# Side-chain choices in a minibinder against PraB

The starting design is an 86-residue minibinder that rests two helices against loops of PraB, the protein activator of alkane oxidation from Actinomadura.

Target sequence, possibly one domain of the protein: MSRIKKIAAIASTSAAATAIAVAATAAPALAWTAGPYTANLSGNMTIDAGTAVTCSGSTLSGALAADGSLTVTSASISGCPASVTPKNLPWSGSLGGGNASISGFSVEALGCTYGGTINGTYSGGDTLPATVTFSNQKVSATGGFCLVQSVTLTATYVFSQ

Starting binder sequence: DDDDEVTEERLEEMFEEVLAQPTSDAAAEKVKDLYRRIFRKLNENFLRRLRRRVERARRRYGNSPGVIIITYVYLAARRELRRRQQ

A model of the two together, with the target as the first chain:
Amino acid sequence: MSRIKKIAAIASTSAAATAIAVAATAAPALAWTAGPYTANLSGNMTIDAGTAVTCSGSTLSGALAADGSLTVTSASISGCPASVTPKNLPWSGSLGGGNASISGFSVEALGCTYGGTINGTYSGGDTLPATVTFSNQKVSATGGFCLVQSVTLTATYVFSQ
Amino acid sequence: DDDDEVTEERLEEMFEEVLAQPTSDAAAEKVKDLYRRIFRKLNENFLRRLRRRVERARRRYGNSPGVIIITYVYLAARRELRRRQQ
């Protein structure tokens, strides 16, 4: 009886060590570094509502998780012909596989609130800094006094830590 | 045409009030009641006159706050007229 228990204990230890080693090799090499991030506008943001206007500054900030999920907890958009006020913060987002998204993006301008999901792309792997380009992303009127039913955004942000 | 229709002189005065606003936000507030009145009278002739006023304002003031707003009013009016003709 005691010799069988010794053999089972040794085999269990060896198998457990092997299984642990296999799990350790599965750690994602391209996992995002969790923590605060800042995304700064590169160049101008273009807003097309039938005639194009530009904004010269924007900063997003929040927290990035290792799985690429993120929040936008603070946002500013400046240097526009009108005040643009971020609304309904925090926003949810994700980075991964060369794709970016911000869900629940929402801004108020000229008495109208616009909202939607905006999608972007980046290259260079799953690490920061990353340059994310949102091209011709549509957001639609969700409330207020809306002269324009939807606008199209084009913006490039450098996400960094 | 009803006696409540906006005359060309009143439209010019209302546009000048919008153009005088120091910010696009103030101009947008000024235009809310004007917007409803414009859309009641909307037809092809009115839309052409609206376009000309926007073009004149752009030449004189550039992309000032009021010009941005009246440009959006024109675009909204053009979109609404197309919708009514479907």

On binder helix 2, Ser24 and Asp25 hydrogen-bond to the target's Pro81 backbone and Ser83, respectively. Ala28 meets target Leu110, while Val31, Lys32 and Tyr35 gather around target Phe145. On binder helix 4, Tyr72 lies against the target's Ala49, Leu110, Leu147 and Val148, and its neighbors Ile68, Ile69, Val73 and Leu75 extend the interface.

All structures here are computed rather than measured, as is each verdict that binding strengthens, weakens or holds. Every candidate is made from the running best, initially the starting design, and compared with it.

## Y72R

Replacing Tyr72 on binder helix 4 with arginine is predicted to be damaging. The tyrosine sits among nonpolar target side chains, which would offer a charged group little compensation for losing water. That explanation is an inference, since the candidate cannot be placed reliably on the target.

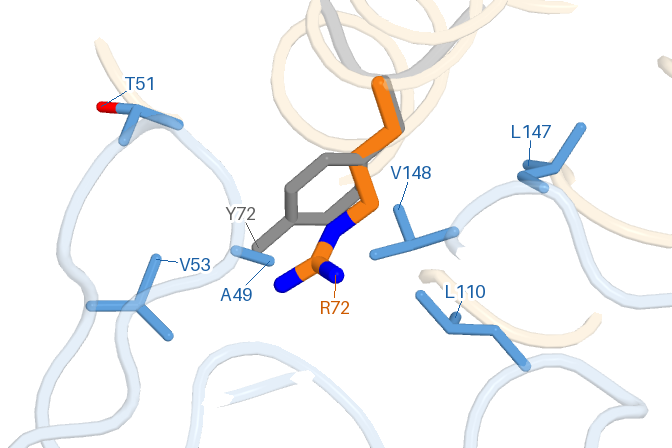
Y72R overlaid on the earlier pose, with the old side chain gray, the new one orange, and target residues including Ala49, Leu110, Leu147 and Val148 blue. Dashes in these pictures mark polar contacts in a single prediction; the discussion ignores those that don't recur across predictions.

## I69V

The helix 4 mutation I69V is predicted to be tolerated, with little change in binding. Valine is one carbon smaller but still reaches target Leu110, and binder Ala76 picks up a contact with target Leu147. With no clear gain, Ile69 stays.

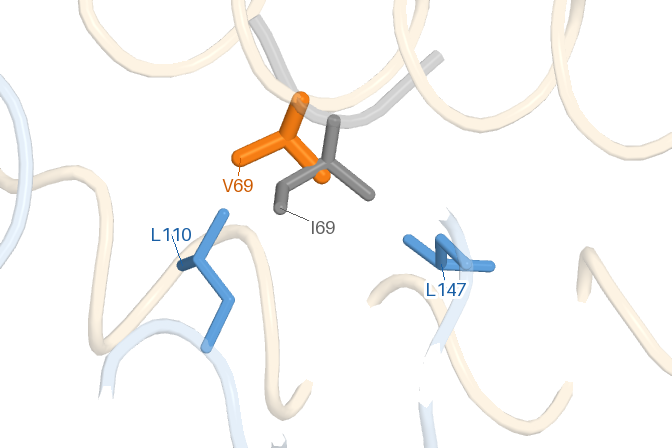
I69V beside target Leu110 and Leu147.

## S24L

On helix 2, S24L is predicted to be highly advantageous. Serine touches target Ala82 and hydrogen-bonds to the Pro81 backbone; leucine gives up the bond and lies against both residues. Covering these nonpolar side chains is plausibly worth more than a hydrogen bond that water could also supply.

Helix 4 contacts shift too: binder Tyr72 gains a hydrogen bond to target Thr51, Ile68 leaves target Pro81, and Ile69 and Tyr72 leave target Leu110. This candidate becomes the running best.

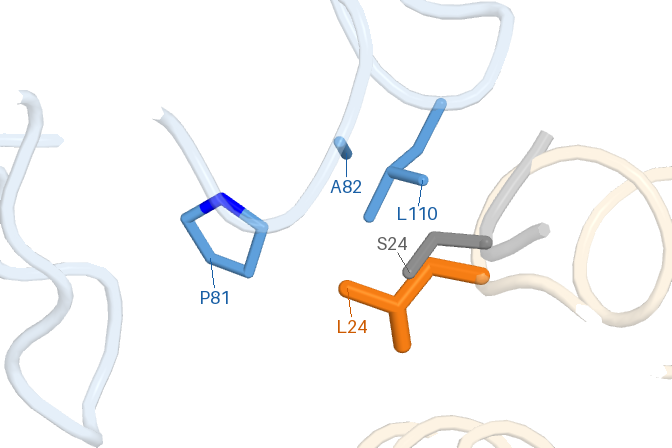
S24L with target Pro81, Ala82 and Leu110.

## D25S

Serine in place of the adjacent binder residue, Asp25, is predicted to be severely damaging. Aspartate rests on target Ala82 and hydrogen-bonds to both the backbone and side chain of Ser83. The shorter serine only grazes target Ala82 and Leu110 and makes neither bond, which probably accounts for the loss.

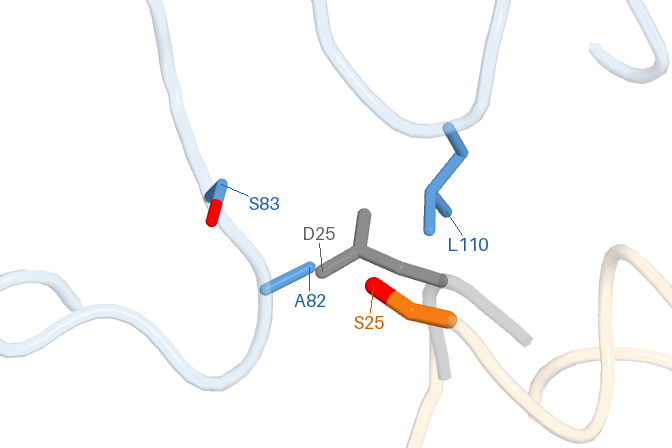
D25S near target Ala82, Ser83 and Leu110.

## D25A

Alanine at the same position is predicted to be strongly damaging. No dependable model of the complex emerges, but a methyl group cannot accept the hydrogen bonds that aspartate receives from target Ser83.

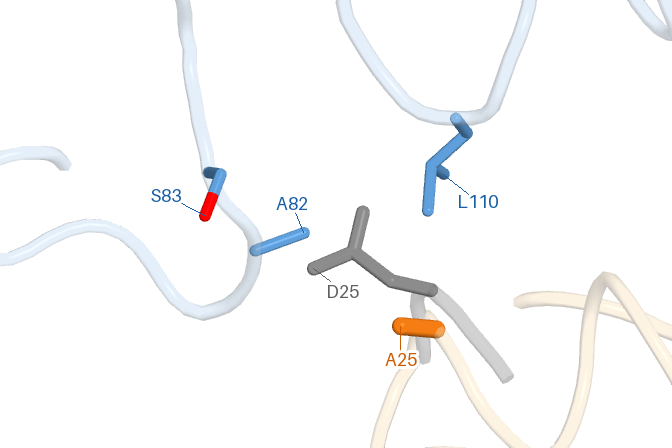
D25A with target Ala82, Ser83 and Leu110.

## D25E

Lengthening binder Asp25 to glutamate is predicted to be damaging. Glutamate keeps the contact with target Ala82 and the bond to the Ser83 backbone, and it reaches Leu110, but the bond to the Ser83 side chain disappears. The penalty is smaller than for serine or alanine, suggesting that the carboxylate helps and that its exact reach also matters.

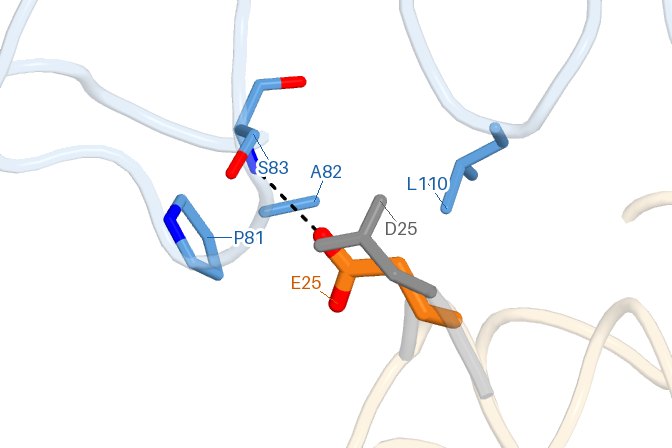
D25E alongside target Pro81, Ala82, Ser83 and Leu110.

## D25Y

The mutation D25Y is predicted to be very damaging. The candidate's placement is uncertain, though a bulky phenol ring seems unlikely to reproduce a compact carboxylate's bonds to target Ser83. The running best keeps Asp25.

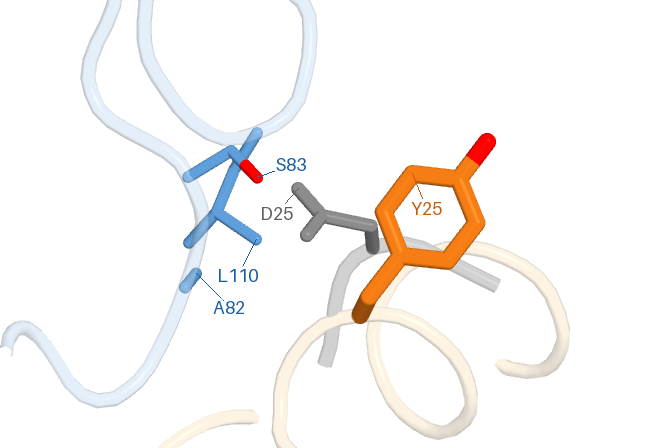
D25Y beside target Ala82, Ser83 and Leu110.

## L75R

Exchanging Leu75 on binder helix 4 for arginine is predicted to be advantageous. In the running best, this leucine no longer has a steady partner on the target. Arginine only brushes target Ala49, Gly50 and Thr51, and binder Tyr72 loses its hydrogen bond to Thr51.

These contacts do not explain the gain, although a charged side chain may suit the watery rim of an interface better than leucine. L75R is carried forward with S24L.

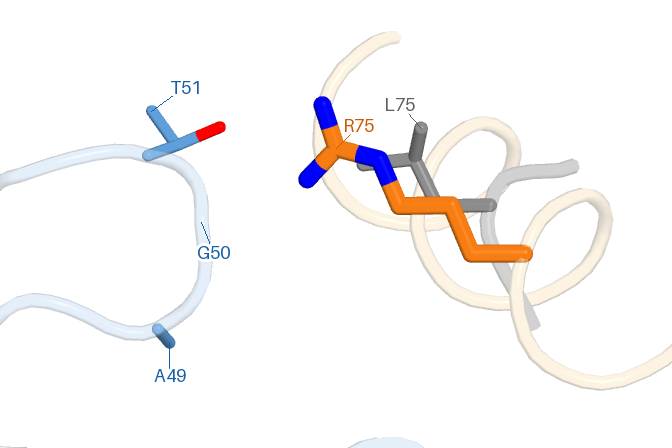
L75R next to target Ala49, Gly50 and Thr51.

## K32F

On helix 2, K32F is predicted to be damaging. Both side chains contact target Phe145, but with phenylalanine present, binder Val31 loses Phe145 and Ile69 loses target Leu147. New contacts from binder Val73 to Leu147 and from Arg79 to target Gln149 evidently do not compensate. A rigid ring may disturb packing that a flexible lysine accommodates, and Lys32 stays.

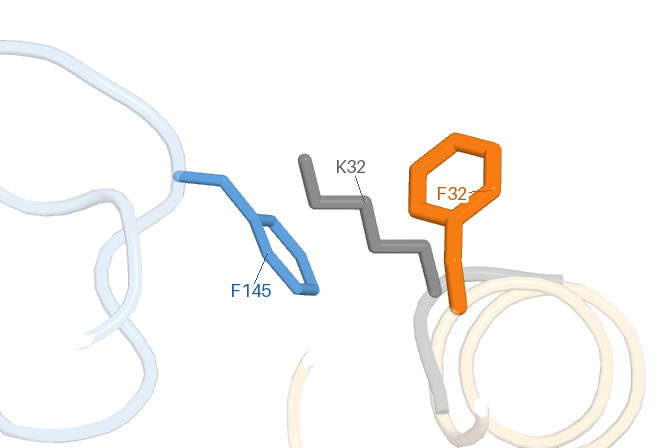
K32F with target Phe145.

## I70L

Swapping binder Ile70 for leucine is predicted to be tolerated. Neither isomer makes a lasting target contact from this helix 4 position, which fits the neutral result. The running best is unchanged.

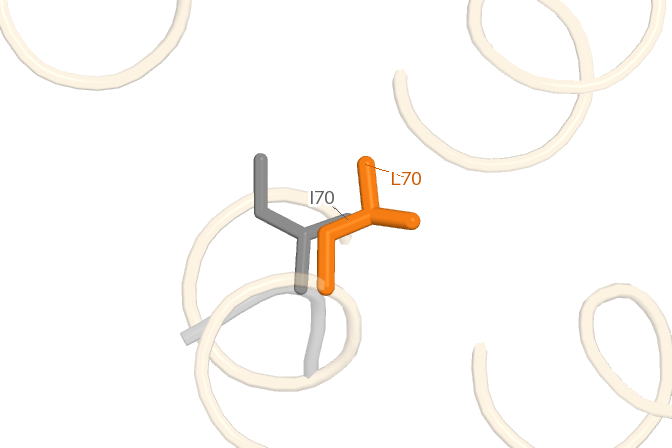
I70L, with no target residue near enough to draw.

## F39L+Y72F

Together, F39L on helix 2 and Y72F on helix 4 are predicted to be advantageous. Binder position 39 has no steady target contact before or after. Phe72 keeps tyrosine's contacts with target Leu147 and Val148 and adds Ala49. Binder Val73 and Ala76 now meet Leu147 as Ile69 withdraws, and Arg79 meets target Gln149.

Removing a hydroxyl that no longer bonds to target Thr51 may suit this nonpolar patch, while Leu39 could adjust packing within the binder. Neither mutation is tested alone, so the credit belongs to the pair, and both join the running best.

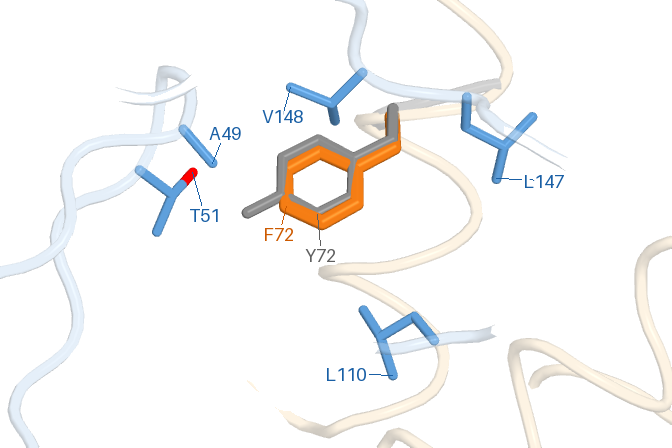
Y72F among target Ala49, Thr51, Leu110, Leu147 and Val148.

## I69L

Leucine at position 69 of binder helix 4 is predicted to be tolerated, leaving binding about level. Isoleucine now only skims target Leu110 and Leu147, and leucine skims just Leu147. Binder Val31 loses target Phe145 without evident cost, so that loss alone is unlikely to explain the K32F result. The mutation is not kept.

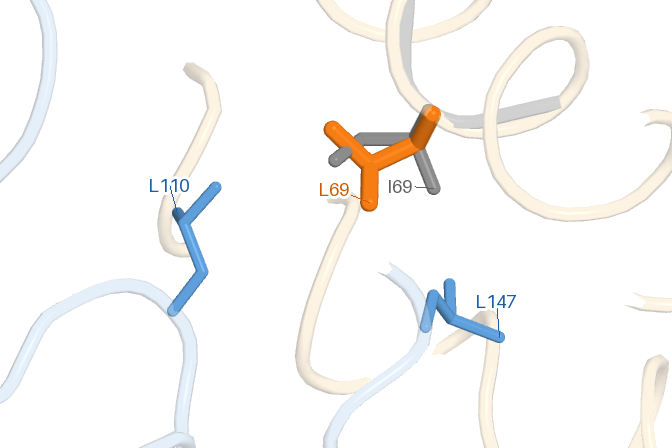
I69L near target Leu110 and Leu147.

## D25P+K32G

Combining D25P and K32G on helix 2 is predicted to be severely damaging. Proline retains target Ala82 but forms no bonds to Ser83, and glycine has no side chain to reach Phe145. Binder Ala28 and Val31 also lose target Leu110 and Phe145, respectively. Proline and glycine can both unsettle a helix as well, but their shares of the damage cannot be separated.

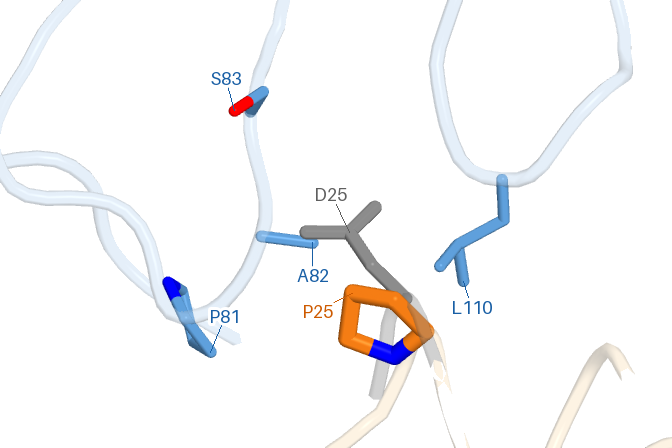
D25P with target Pro81, Ala82, Ser83 and Leu110.

## D25L+V31E

The helix 2 pair D25L+V31E is predicted to be highly damaging. Without a trustworthy pose, the explanation rests on the old contacts. Leucine's side chain cannot hydrogen-bond to target Ser83, and glutamate brings a charge to where valine meets target Phe145. Either or both could be responsible.

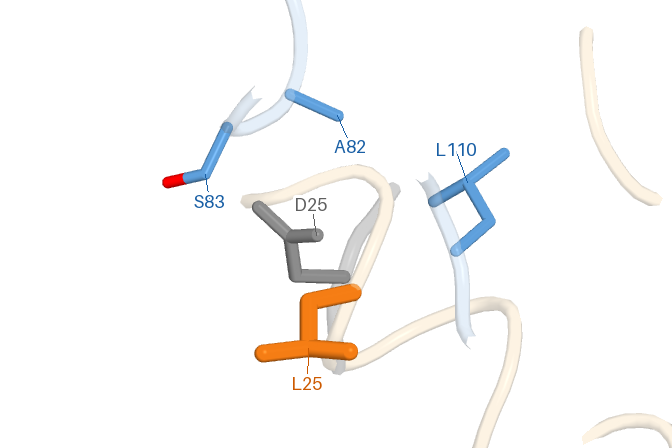
D25L beside target Ala82, Ser83 and Leu110.

## E5D

In a loop near the binder's amino terminus, E5D is predicted to be tolerated, with no appreciable effect. The charge is preserved and neither residue steadily engages the target. Glu5 remains.

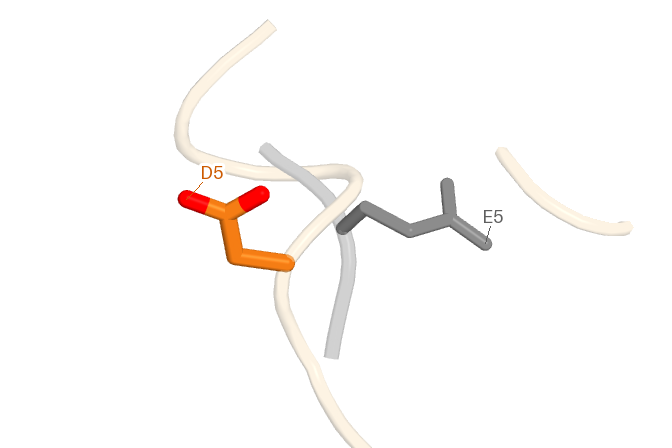
E5D, with no target residue close enough to show.

## A76V

Enlarging Ala76 on binder helix 4 to valine is predicted to be damaging. Both residues contact target Leu147, and binder Ile69 regains it, but binder Arg79 loses its hydrogen bond to the Leu147 backbone. The branched side chain may hold this loop less favorably, and valine is also a poorer helix former than alanine. Ala76 is retained.

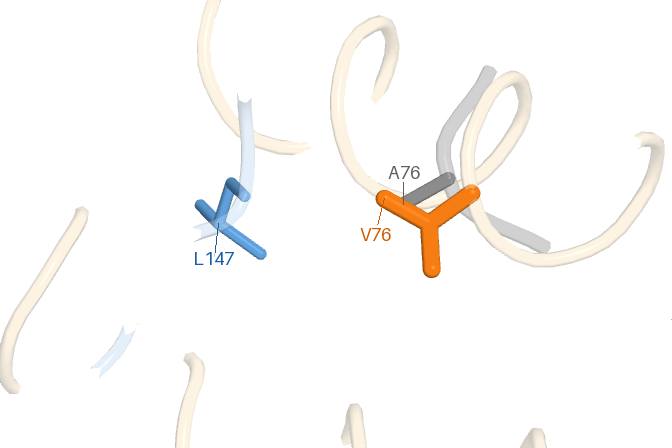
A76V against target Leu147.

## L24E+R79Q

Pairing L24E on helix 2 with R79Q on helix 4 is predicted to be strongly damaging. In the running best, Leu24 covers target Pro81 and Ala82, while Arg79 bonds to the target's Leu147 backbone and lies against Gln149. The candidate has no reliable pose. Glutamate may be too polar for its site and glutamine too short, but the pair does not isolate either effect.

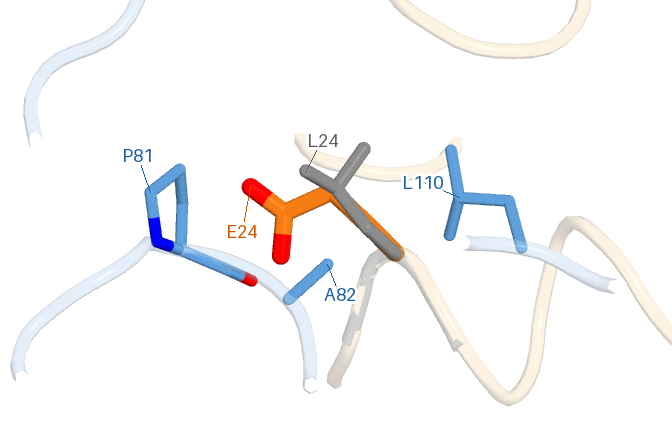
L24E overlaid on the earlier pose, with target Pro81, Ala82 and Leu110.

## The final design and what PraB asks of a binder

The best design overall is S24L+F39L+Y72F+L75R. It is predicted to bind far better than the start, and its interface is modelled with confidence.

Final binder sequence: DDDDEVTEERLEEMFEEVLAQPTLDAAAEKVKDLYRRILRKLNENFLRRLRRRVERARRRYGNSPGVIIITFVYRAARRELRRRQQ

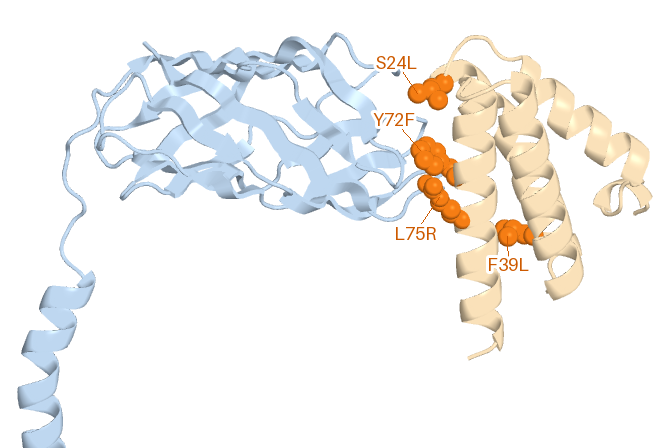
The whole final complex, with the target pale blue, the binder pale orange and the side chains that differ from the start as orange spheres.

The predictions favor a largely nonpolar face with well-placed hydrogen bonds. On binder helix 2, that means leucine at 24 to cover target Pro81 and Ala82, and aspartate at 25 to bond with Ser83, a role that even glutamate fills only partly. Binder Ala28 meets target Leu110, while Val31, Lys32 and Tyr35 surround target Phe145.

On helix 4, the predictions favor an aromatic ring at 72 against target Ala49, Leu147 and Val148, with phenylalanine doing best in the company of binder Leu39. Binder Val73 and a small Ala76 sit against Leu147, and Arg79 reaches its backbone. Arginine is preferred to leucine at the peripheral position 75, while conservative swaps at binder positions 5, 69 and 70 make little difference.

The predictions argue against replacing binder Asp25 and against arginine at 72, phenylalanine at 32 or valine at 76. Glutamate at 24 or 31, glycine at 32 and glutamine at 79 are also suspect, though each is seen only alongside another mutation.